User: How can a small helical binder grip a site built from strands and loops, where acidic side chains lie among greasy ones? Covering nonpolar surface is generally favorable, but taking water away from a charge has a cost. The target is a DUF6984 domain-containing protein from Acinetobacter boissieri, possibly a single domain of it, and the minibinder has 72 residues.

Target: MELLISDELLVNSMRKLTQSEIYIIDKLVNDSNLVIKLYTSLNNYFCEDSLDGGMGSIKILTNDYNTIVEPILKTVDVQLIYQDLDKSTVSITLLLDQDNNLKELDCFKMDFSPLCEPLNKNNPLSLVKLS

Starting binder: MTSLLDYSEEEVAIIIYKAVRQAMLAQGIPDLEAIKKKAKEVIEEYLSADDEEKEEIQEILERDSGFFDLLQ

This is the structural model for those sequences.
């Protein structure tokens, strides 16, 4: 009997945040008016890539396993804007649960194409306050 | 009310994405794949529509997201 389901290339592997992701998340956290809870240093967080069409979004894994109710998420009050190599605009923000724990980094590229390059902390980032 | 007809296509795409995301998050749907799939459908429908239909789509987005009502 064959076990071929895992070979269909739908593997999401847990990983640590990249240095660019850490920089971007830290900037969003520090520029927000919300008190965002970090259970450890961002260097110690794990994440999974979101299946969002290669735009760079991630699901941020947390240590809070006690809640069985699926969380309702909210956005932070800031976003970062930059242009990808193809000149398409990328908007980046954080999604939090109702207790202000990190849940997702939402990277939206306006033309829905994959990022030409991974998120890069050296790109000129514009902060936009959302309130 | 501010009309989306006055915005560039890039600005419209971002505004509609935020409205769809806000509506779906409020419904307890946190999945960015689902949100982006829905937002793509709405954005494509909007950009291909005539001006009358564009205004109808904006009215639905305003109702369902609550996003534009905060600008009164």
């Amino acid at each position: 009997m064959e076990l071929l389901i895992s070979d269909e290339l739908l593997v999401n592997s847990m990983r640590k945040l990249t240095q660019s992701e850490i920089y971007i998340i830290d900037k969003l956290v520090n520029d927000s008016n919300l008190v965002i809870k970090l259970y450890t240093s961002l260097n110690n967080y794990f994440c999974e890539d979101s299946l969002d069409g290669g735009m760079g979004s991630i699901k941020i894994l947390t240590n809070d396993y006690n809640t069985i109710v699926e969380p309702i998420l909210k956005t932070v009050d800031v976003q970062l804007i930059y242009q990808d190599l193809d000149k398409s605009t990328v908007s980046i923000t954080l999604l939090l649960d109702q207790d202000n724990n990190l849940k997702e980094l939402d990277c939206f590229k306006m033309d829905f194409s994959p990022l030409c390059e991974p998120l890069n902390k050296n790109n000129p980032l514009s902060l936009v306050k959302l309130s | 009310m501010t009309s989306l007809l006055d915005y560039s296509e890039e600005e419209v795409a971002i505004i509609i994405y935020k409205a769809v995301r806000q509506a779906m998050l409020a419904q307890g749907i946190p999945d960015l794949e689902a949100i982006k799939k829905k937002a793509k459908e709405v954005i494509e429908e909007y950009l291909s529509a005539d001006d009358e239909e564009k205004e109808e789509i904006q009215e639905i987005l305003e109702r369902d997201s609550g996003f534009f009502d905060l600008l009164q």

Advisor: We can compare each variant with the incumbent, the best design so far, which keeps mutations only when they improve it. All structures here are computed rather than measured, as is every verdict on whether binding rises, falls or holds.

User: Take Y17L with E33V. Binder Tyr17, in helix 1, hydrogen-bonds to target Asp106 and rests against it and Phe108; binder Glu33, in helix 2, touches target Leu51. Does this variant bind less or more avidly than the start?

Advisor: Far less avidly, by prediction. No reliable bound arrangement emerges, so there are no new contacts to read, and neither mutation can be blamed alone.

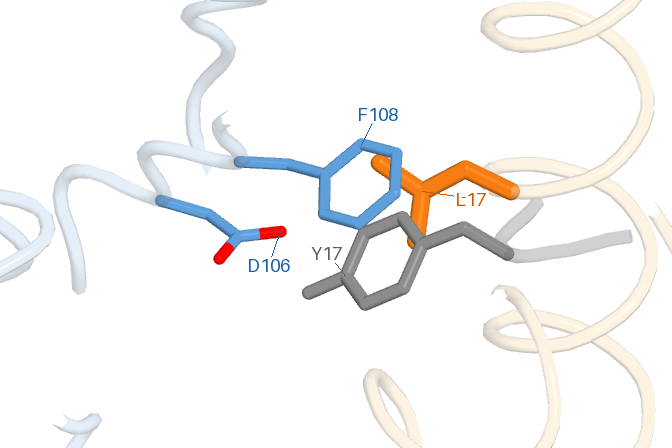
Y17L beside target Asp106 and Phe108, with the old side chain gray, the new one orange and target residues blue. Dashes in these pictures mark polar contacts in a single prediction; only those that persist from model to model count as bonds in the text.

User: Binder Lys36, in helix 2, forms salt bridges with target Asp52 and Asp106, hydrogen-bonds to Ser57 and the Cys107 backbone, and lies against Met55 and Phe108. Does K36F, with E33M beside target Leu51, leave affinity intact?

Advisor: No, predicted affinity drops sharply, again without a dependable pose. Phenylalanine cannot replace lysine's polar bonds, a plausible cause, although E33M may contribute.

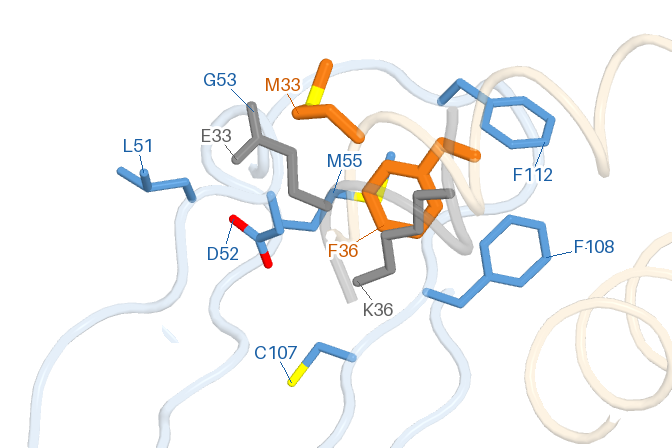
K36F and E33M with target residues including Leu51, Asp52, Met55 and Phe108.

User: Binder Ala13, in helix 1, grazes target Phe108 and Met110. Is A13Q bad news for binding?

Advisor: Neither good nor bad, as modelled. Glutamine skims the same residues, apparently adding little, so the starting design stays.

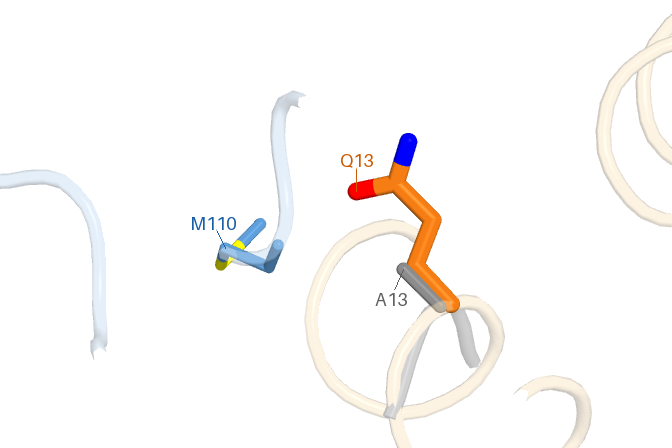
A13Q beside target Met110.

User: Binder Glu10, in helix 1, hydrogen-bonds to target Thr89 and touches Met110, while binder Leu32, in helix 2, leans on target Glu104 and Asp106. Would E10A with L32R bind less well than the incumbent?

Advisor: Yes, it is expected to bind less well. Ala10 still touches target Met110 but loses the hydrogen bond, and Arg32 trades packing for a salt bridge to target Glu104. Binder Pro30, Glu33 and Lys36 also lose some packing. The new charge pair seemingly cannot repay those losses.

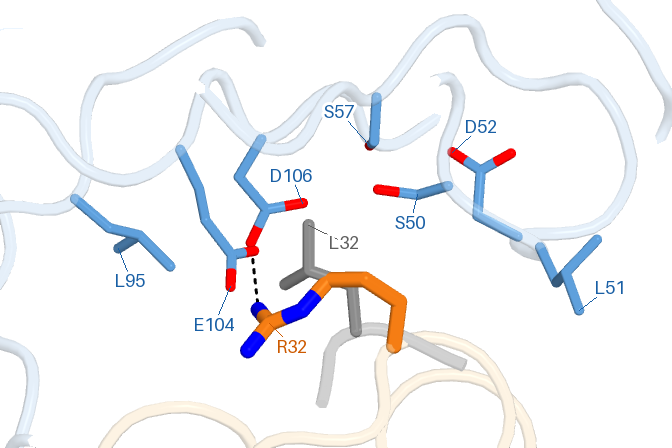
L32R with target residues including Asp52, Glu104 and Asp106.

User: Y17F removes only the hydroxyl through which binder Tyr17 bonds to target Asp106. Does it give better affinity?

Advisor: No, much poorer predicted affinity. The ring still meets target Phe108 but loses both bonding and packing with Asp106. This isolates the hydroxyl, which probably gives the carboxylate a partner in place of displaced water.

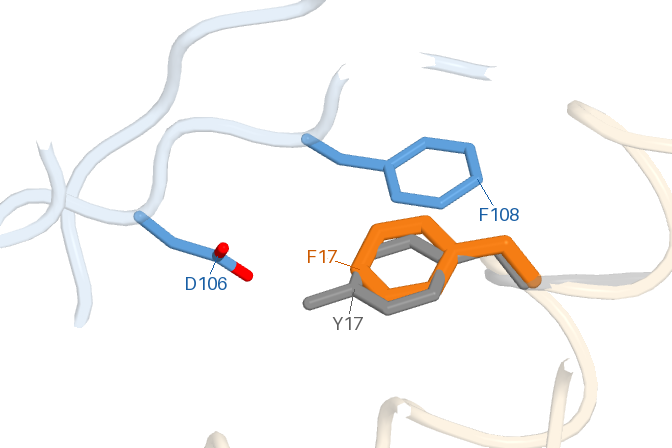
Y17F beside target Asp106 and Phe108.

User: In helix 1, binder Ile14 brushes target Thr89 and Phe108, and binder Leu25 sits against target Leu73 and Leu95. The binder's loop residue Pro30 also meets that Leu73. Is combining I14T, L25M and P30L an improvement or a regression?

Advisor: A large predicted regression. Thr14 grazes target Gln79 and Phe108; Met25 and Leu30 touch target Leu73, but the Leu95 contact disappears. Binder Arg21 exchanges packing on target Thr75 for a hydrogen bond to Thr93. Poorer nonpolar fit may be responsible, though the mutations cannot be separated.

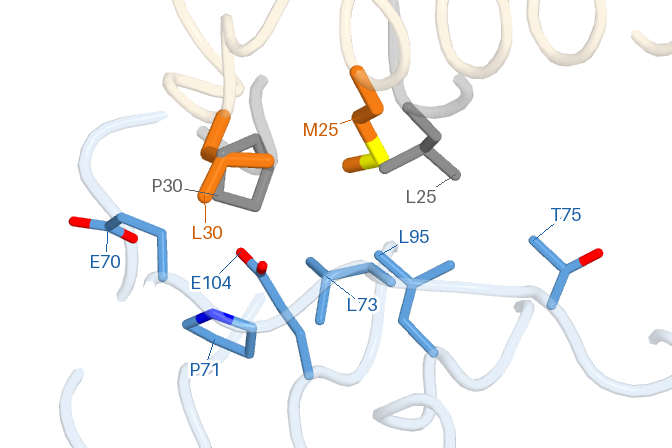
L25M and P30L with target residues including Leu73 and Leu95.

User: Binder Lys18, in helix 1, hardly reaches target Gln79 and Leu130. Does the K18N variant bind less or more avidly?

Advisor: More avidly, in the prediction, so it becomes the incumbent. Asn18 hydrogen-bonds to target Gln79, and binder Arg21 gains a hydrogen bond and packing with target Thr93. The shorter amide seems better placed than lysine to meet a polar neighbor.

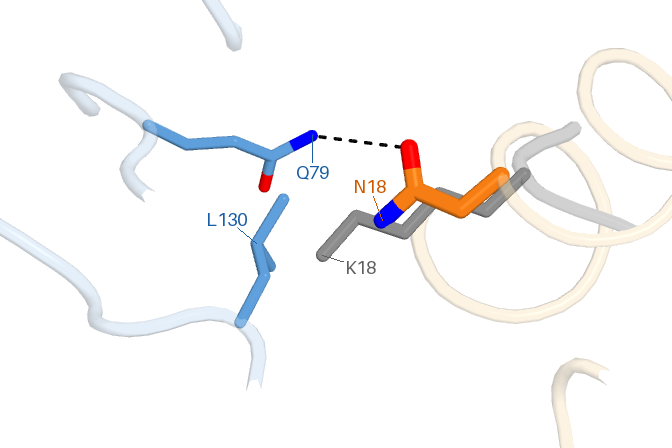
K18N beside target Gln79 and Leu130.

User: Binder Leu70, in helix 4, has no lasting contact with the target. Does L70I leave affinity intact?

Advisor: Yes, computed affinity is about the same. Isoleucine finds no stable partner either, and is not kept.

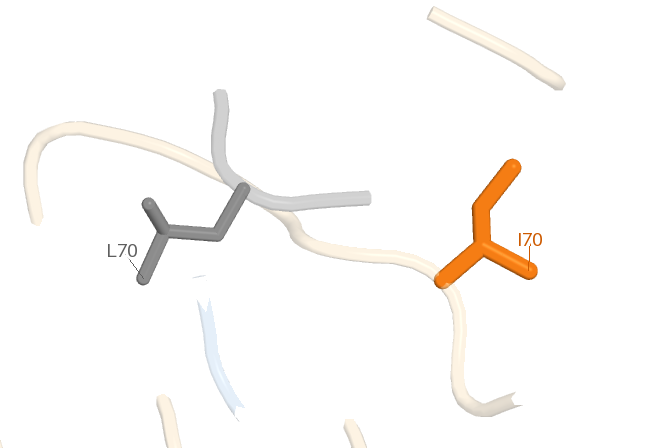
L70I, with the old binder laid onto the new pose and no target residue near enough to draw.

User: In the incumbent, binder Ala13 rests on target Met110 and binder Pro30 on target Leu73. Is A13R with P30G bad news?

Advisor: No, it is good news for predicted binding, and both carry forward. Arg13 lies against target Met110 and hydrogen-bonds to its backbone, while Gly30 only skims target Leu73 and Glu104. Arginine's reach may supply a bond that glutamine does not, but a more flexible loop could also help.

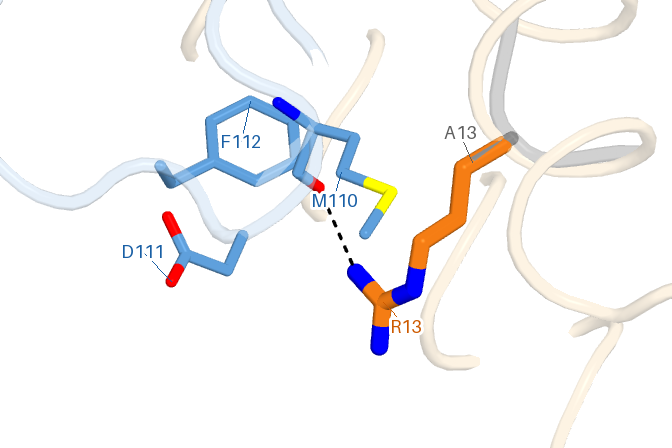
A13R beside target Met110, Asp111 and Phe112.

User: Neither Phe67 nor Leu70, in binder helix 4, consistently touches the target. Would F67Y with L70K bind less well?

Advisor: No, about as well, as modelled. Neither new side chain engages the target. Binder Ile14 and Leu25 lose contact with target Thr89 and Lys74, respectively, at little apparent cost. The incumbent stays.

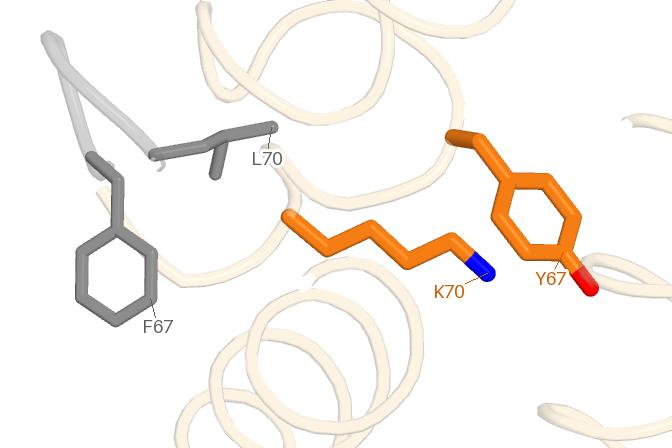
L70K and F67Y, with the old binder laid onto the new pose and no target residue near enough to draw.

User: Binder Gln22, in helix 1, brushes target Thr75, and binder Ile60, in helix 3, has no regular target partner. Does Q22D with I60E give better affinity?

Advisor: No, about equal predicted affinity, so neither is kept. Asp22 still only brushes that threonine and Glu60 remains unengaged, which probably explains the indifference.

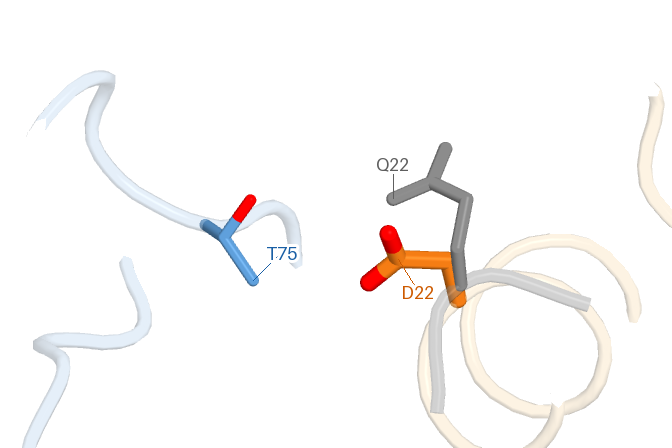
Q22D beside target Thr75.

User: Binder Arg21, in helix 1, lies against target Thr75 and Thr93 and forms a salt bridge with Asp106, which also accepts binder Tyr17's hydrogen bond. Is Y17L with R21K an improvement or a regression?

Advisor: A steep regression in computed binding. Leu17 touches target Phe108 and Met110 but leaves Asp106; Lys21 keeps the salt bridge without the threonine contacts. Packing shifts elsewhere too, with binder Leu25 losing target Leu95. Given Y17F, the missing hydroxyl is a likely cause, while lysine's own effect is unresolved.

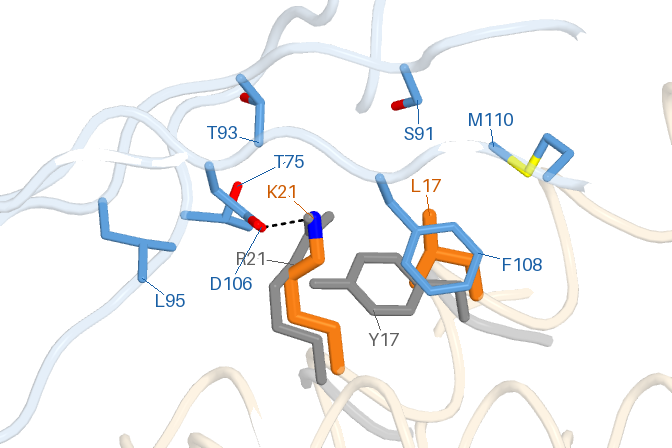
R21K and Y17L with target residues including Thr75, Thr93, Asp106 and Phe108.

User: Consider L70K alone, replacing the binder's unengaged Leu70. Does it bind less or more avidly?

Advisor: About equally avidly, by prediction. Lys70 reaches target Ser131, but that touch apparently adds too little, and the incumbent stays.

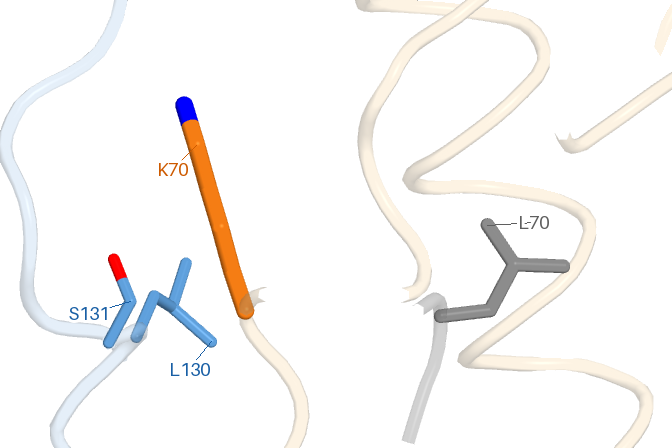
L70K near target Leu130 and Ser131, with the old binder laid onto the new pose.

User: Now combine Q22D, E41K and L70K. Binder Gln22 grazes target Thr75, while binder Glu41, in helix 2, and Leu70 lack stable target contacts. Is affinity left intact?

Advisor: Predicted affinity actually increases, and all three join the incumbent. Lys70 hydrogen-bonds to target Thr75 and, through its backbone, to Ser131. Binder Phe67 settles on target Leu130, and binder Ile14 on target Ser91. Asp22 remains marginal and Lys41 unengaged. Docking of helix 4 may explain the gain, but L70K is neutral alone, as is Q22D with I60E. The contacts do not show why this combination differs.

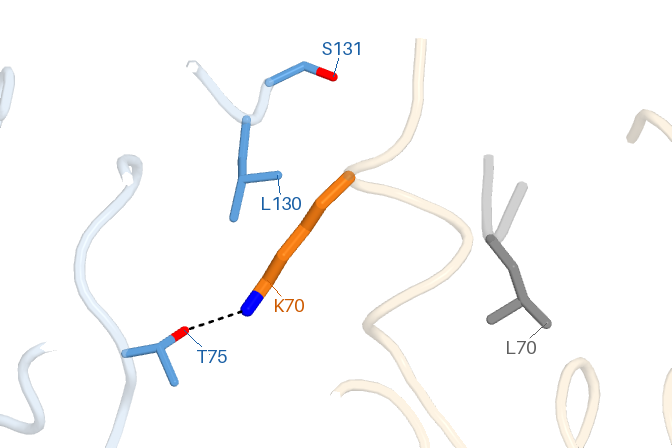
L70K near target Thr75, Leu130 and Ser131, with the old binder laid onto the new pose.

User: Binder Leu25 meets target Leu73 and Leu95; binder Lys40, in helix 2, rests on target Phe112; and binder Asp69, in helix 4, skims target Ser131. Is combining L25Y, K40G and D69I bad news?

Advisor: Yes, very bad news for modelled binding. Tyr25 keeps both leucine contacts and hydrogen-bonds to target Glu104, but Gly40 scarcely reaches target Phe112 and Ile69 is unengaged. Binder Phe67 loses target Leu130, and binder Lys70 its bond to target Thr75. Lost packing, glycine's tendency to weaken helices and a loosened helix 4 could each contribute.

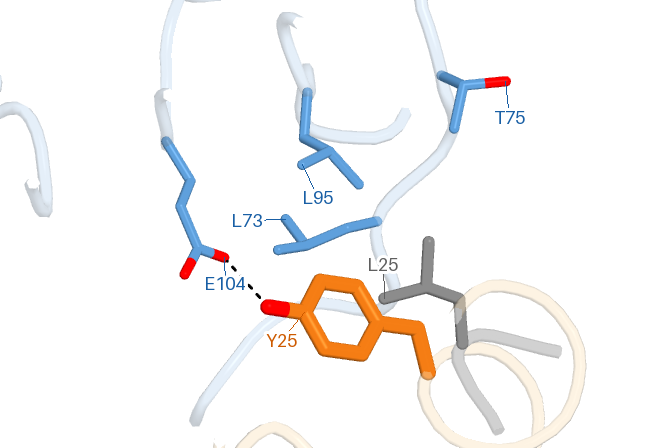
L25Y beside target Leu73, Thr75, Leu95 and Glu104.

User: Binder Gly30 grazes target Leu73 and Glu104, binder Lys36 bridges target Asp52 and Asp106, and binder Ala39, in helix 2, brushes target Phe112. Would G30L, K36G and A39E together bind less well?

Advisor: Yes, far less well, according to the prediction. Leu30 meets target Glu70 and Leu73, and Glu39 just reaches target Phe108, but Gly36 loses lysine's entire network. That loss is the likeliest cause, although no variant changes position 36 alone.

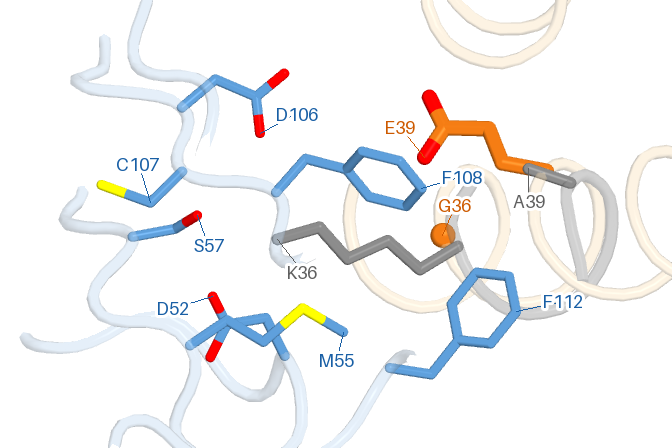
K36G and A39E with target residues including Asp52, Ser57, Asp106 and Phe108.

User: Which design comes out best overall?

Advisor: The one carrying A13R, K18N, Q22D, P30G, E41K and L70K. It is predicted to bind far better than the start, with a confidently modelled interface.

Final binder: MTSLLDYSEEEVRIIIYNAVRDAMLAQGIGDLEAIKKKAKKVIEEYLSADDEEKEEIQEILERDSGFFDKLQ

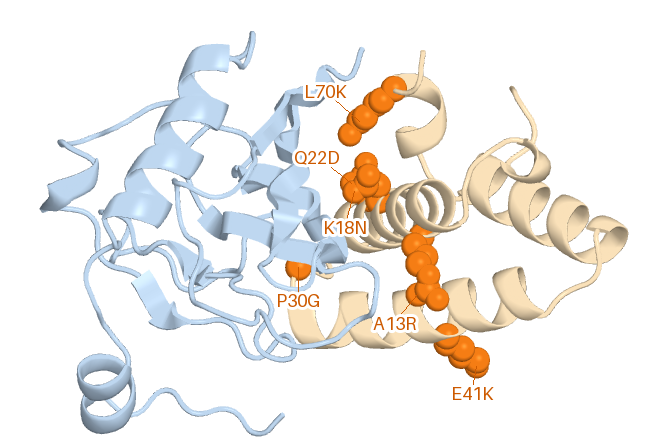
The final complex, with the target pale blue, the binder pale orange and side chains that differ from the start as orange spheres.

User: What does this target want from a binder?

Advisor: The predictions favor polar partners for its aspartates, surrounded by close packing. The clearest case is binder Tyr17, whose hydroxyl meets target Asp106 while its ring covers Phe108. Binder Arg21 and Lys36 supply positive charge to the same acidic patch, though their evidence comes from combined mutations.

Around that center, the favored binder keeps leucines at 25 and 32, Glu10 for target Thr89, and the long carbon chain of binder Lys40 alongside Ile43 for target Phe112. Gains accompany extra hydrogen bonds: from a short amide at binder position 18, from arginine at 13 together with Gly30, and from lysine at 70 together with Asp22 and Lys41.

The predictions argue against removing the binder's Tyr17 hydroxyl and, less directly, against replacing its Lys36, putting glycine at helical contact positions, or buying a new polar bond at the expense of established contacts.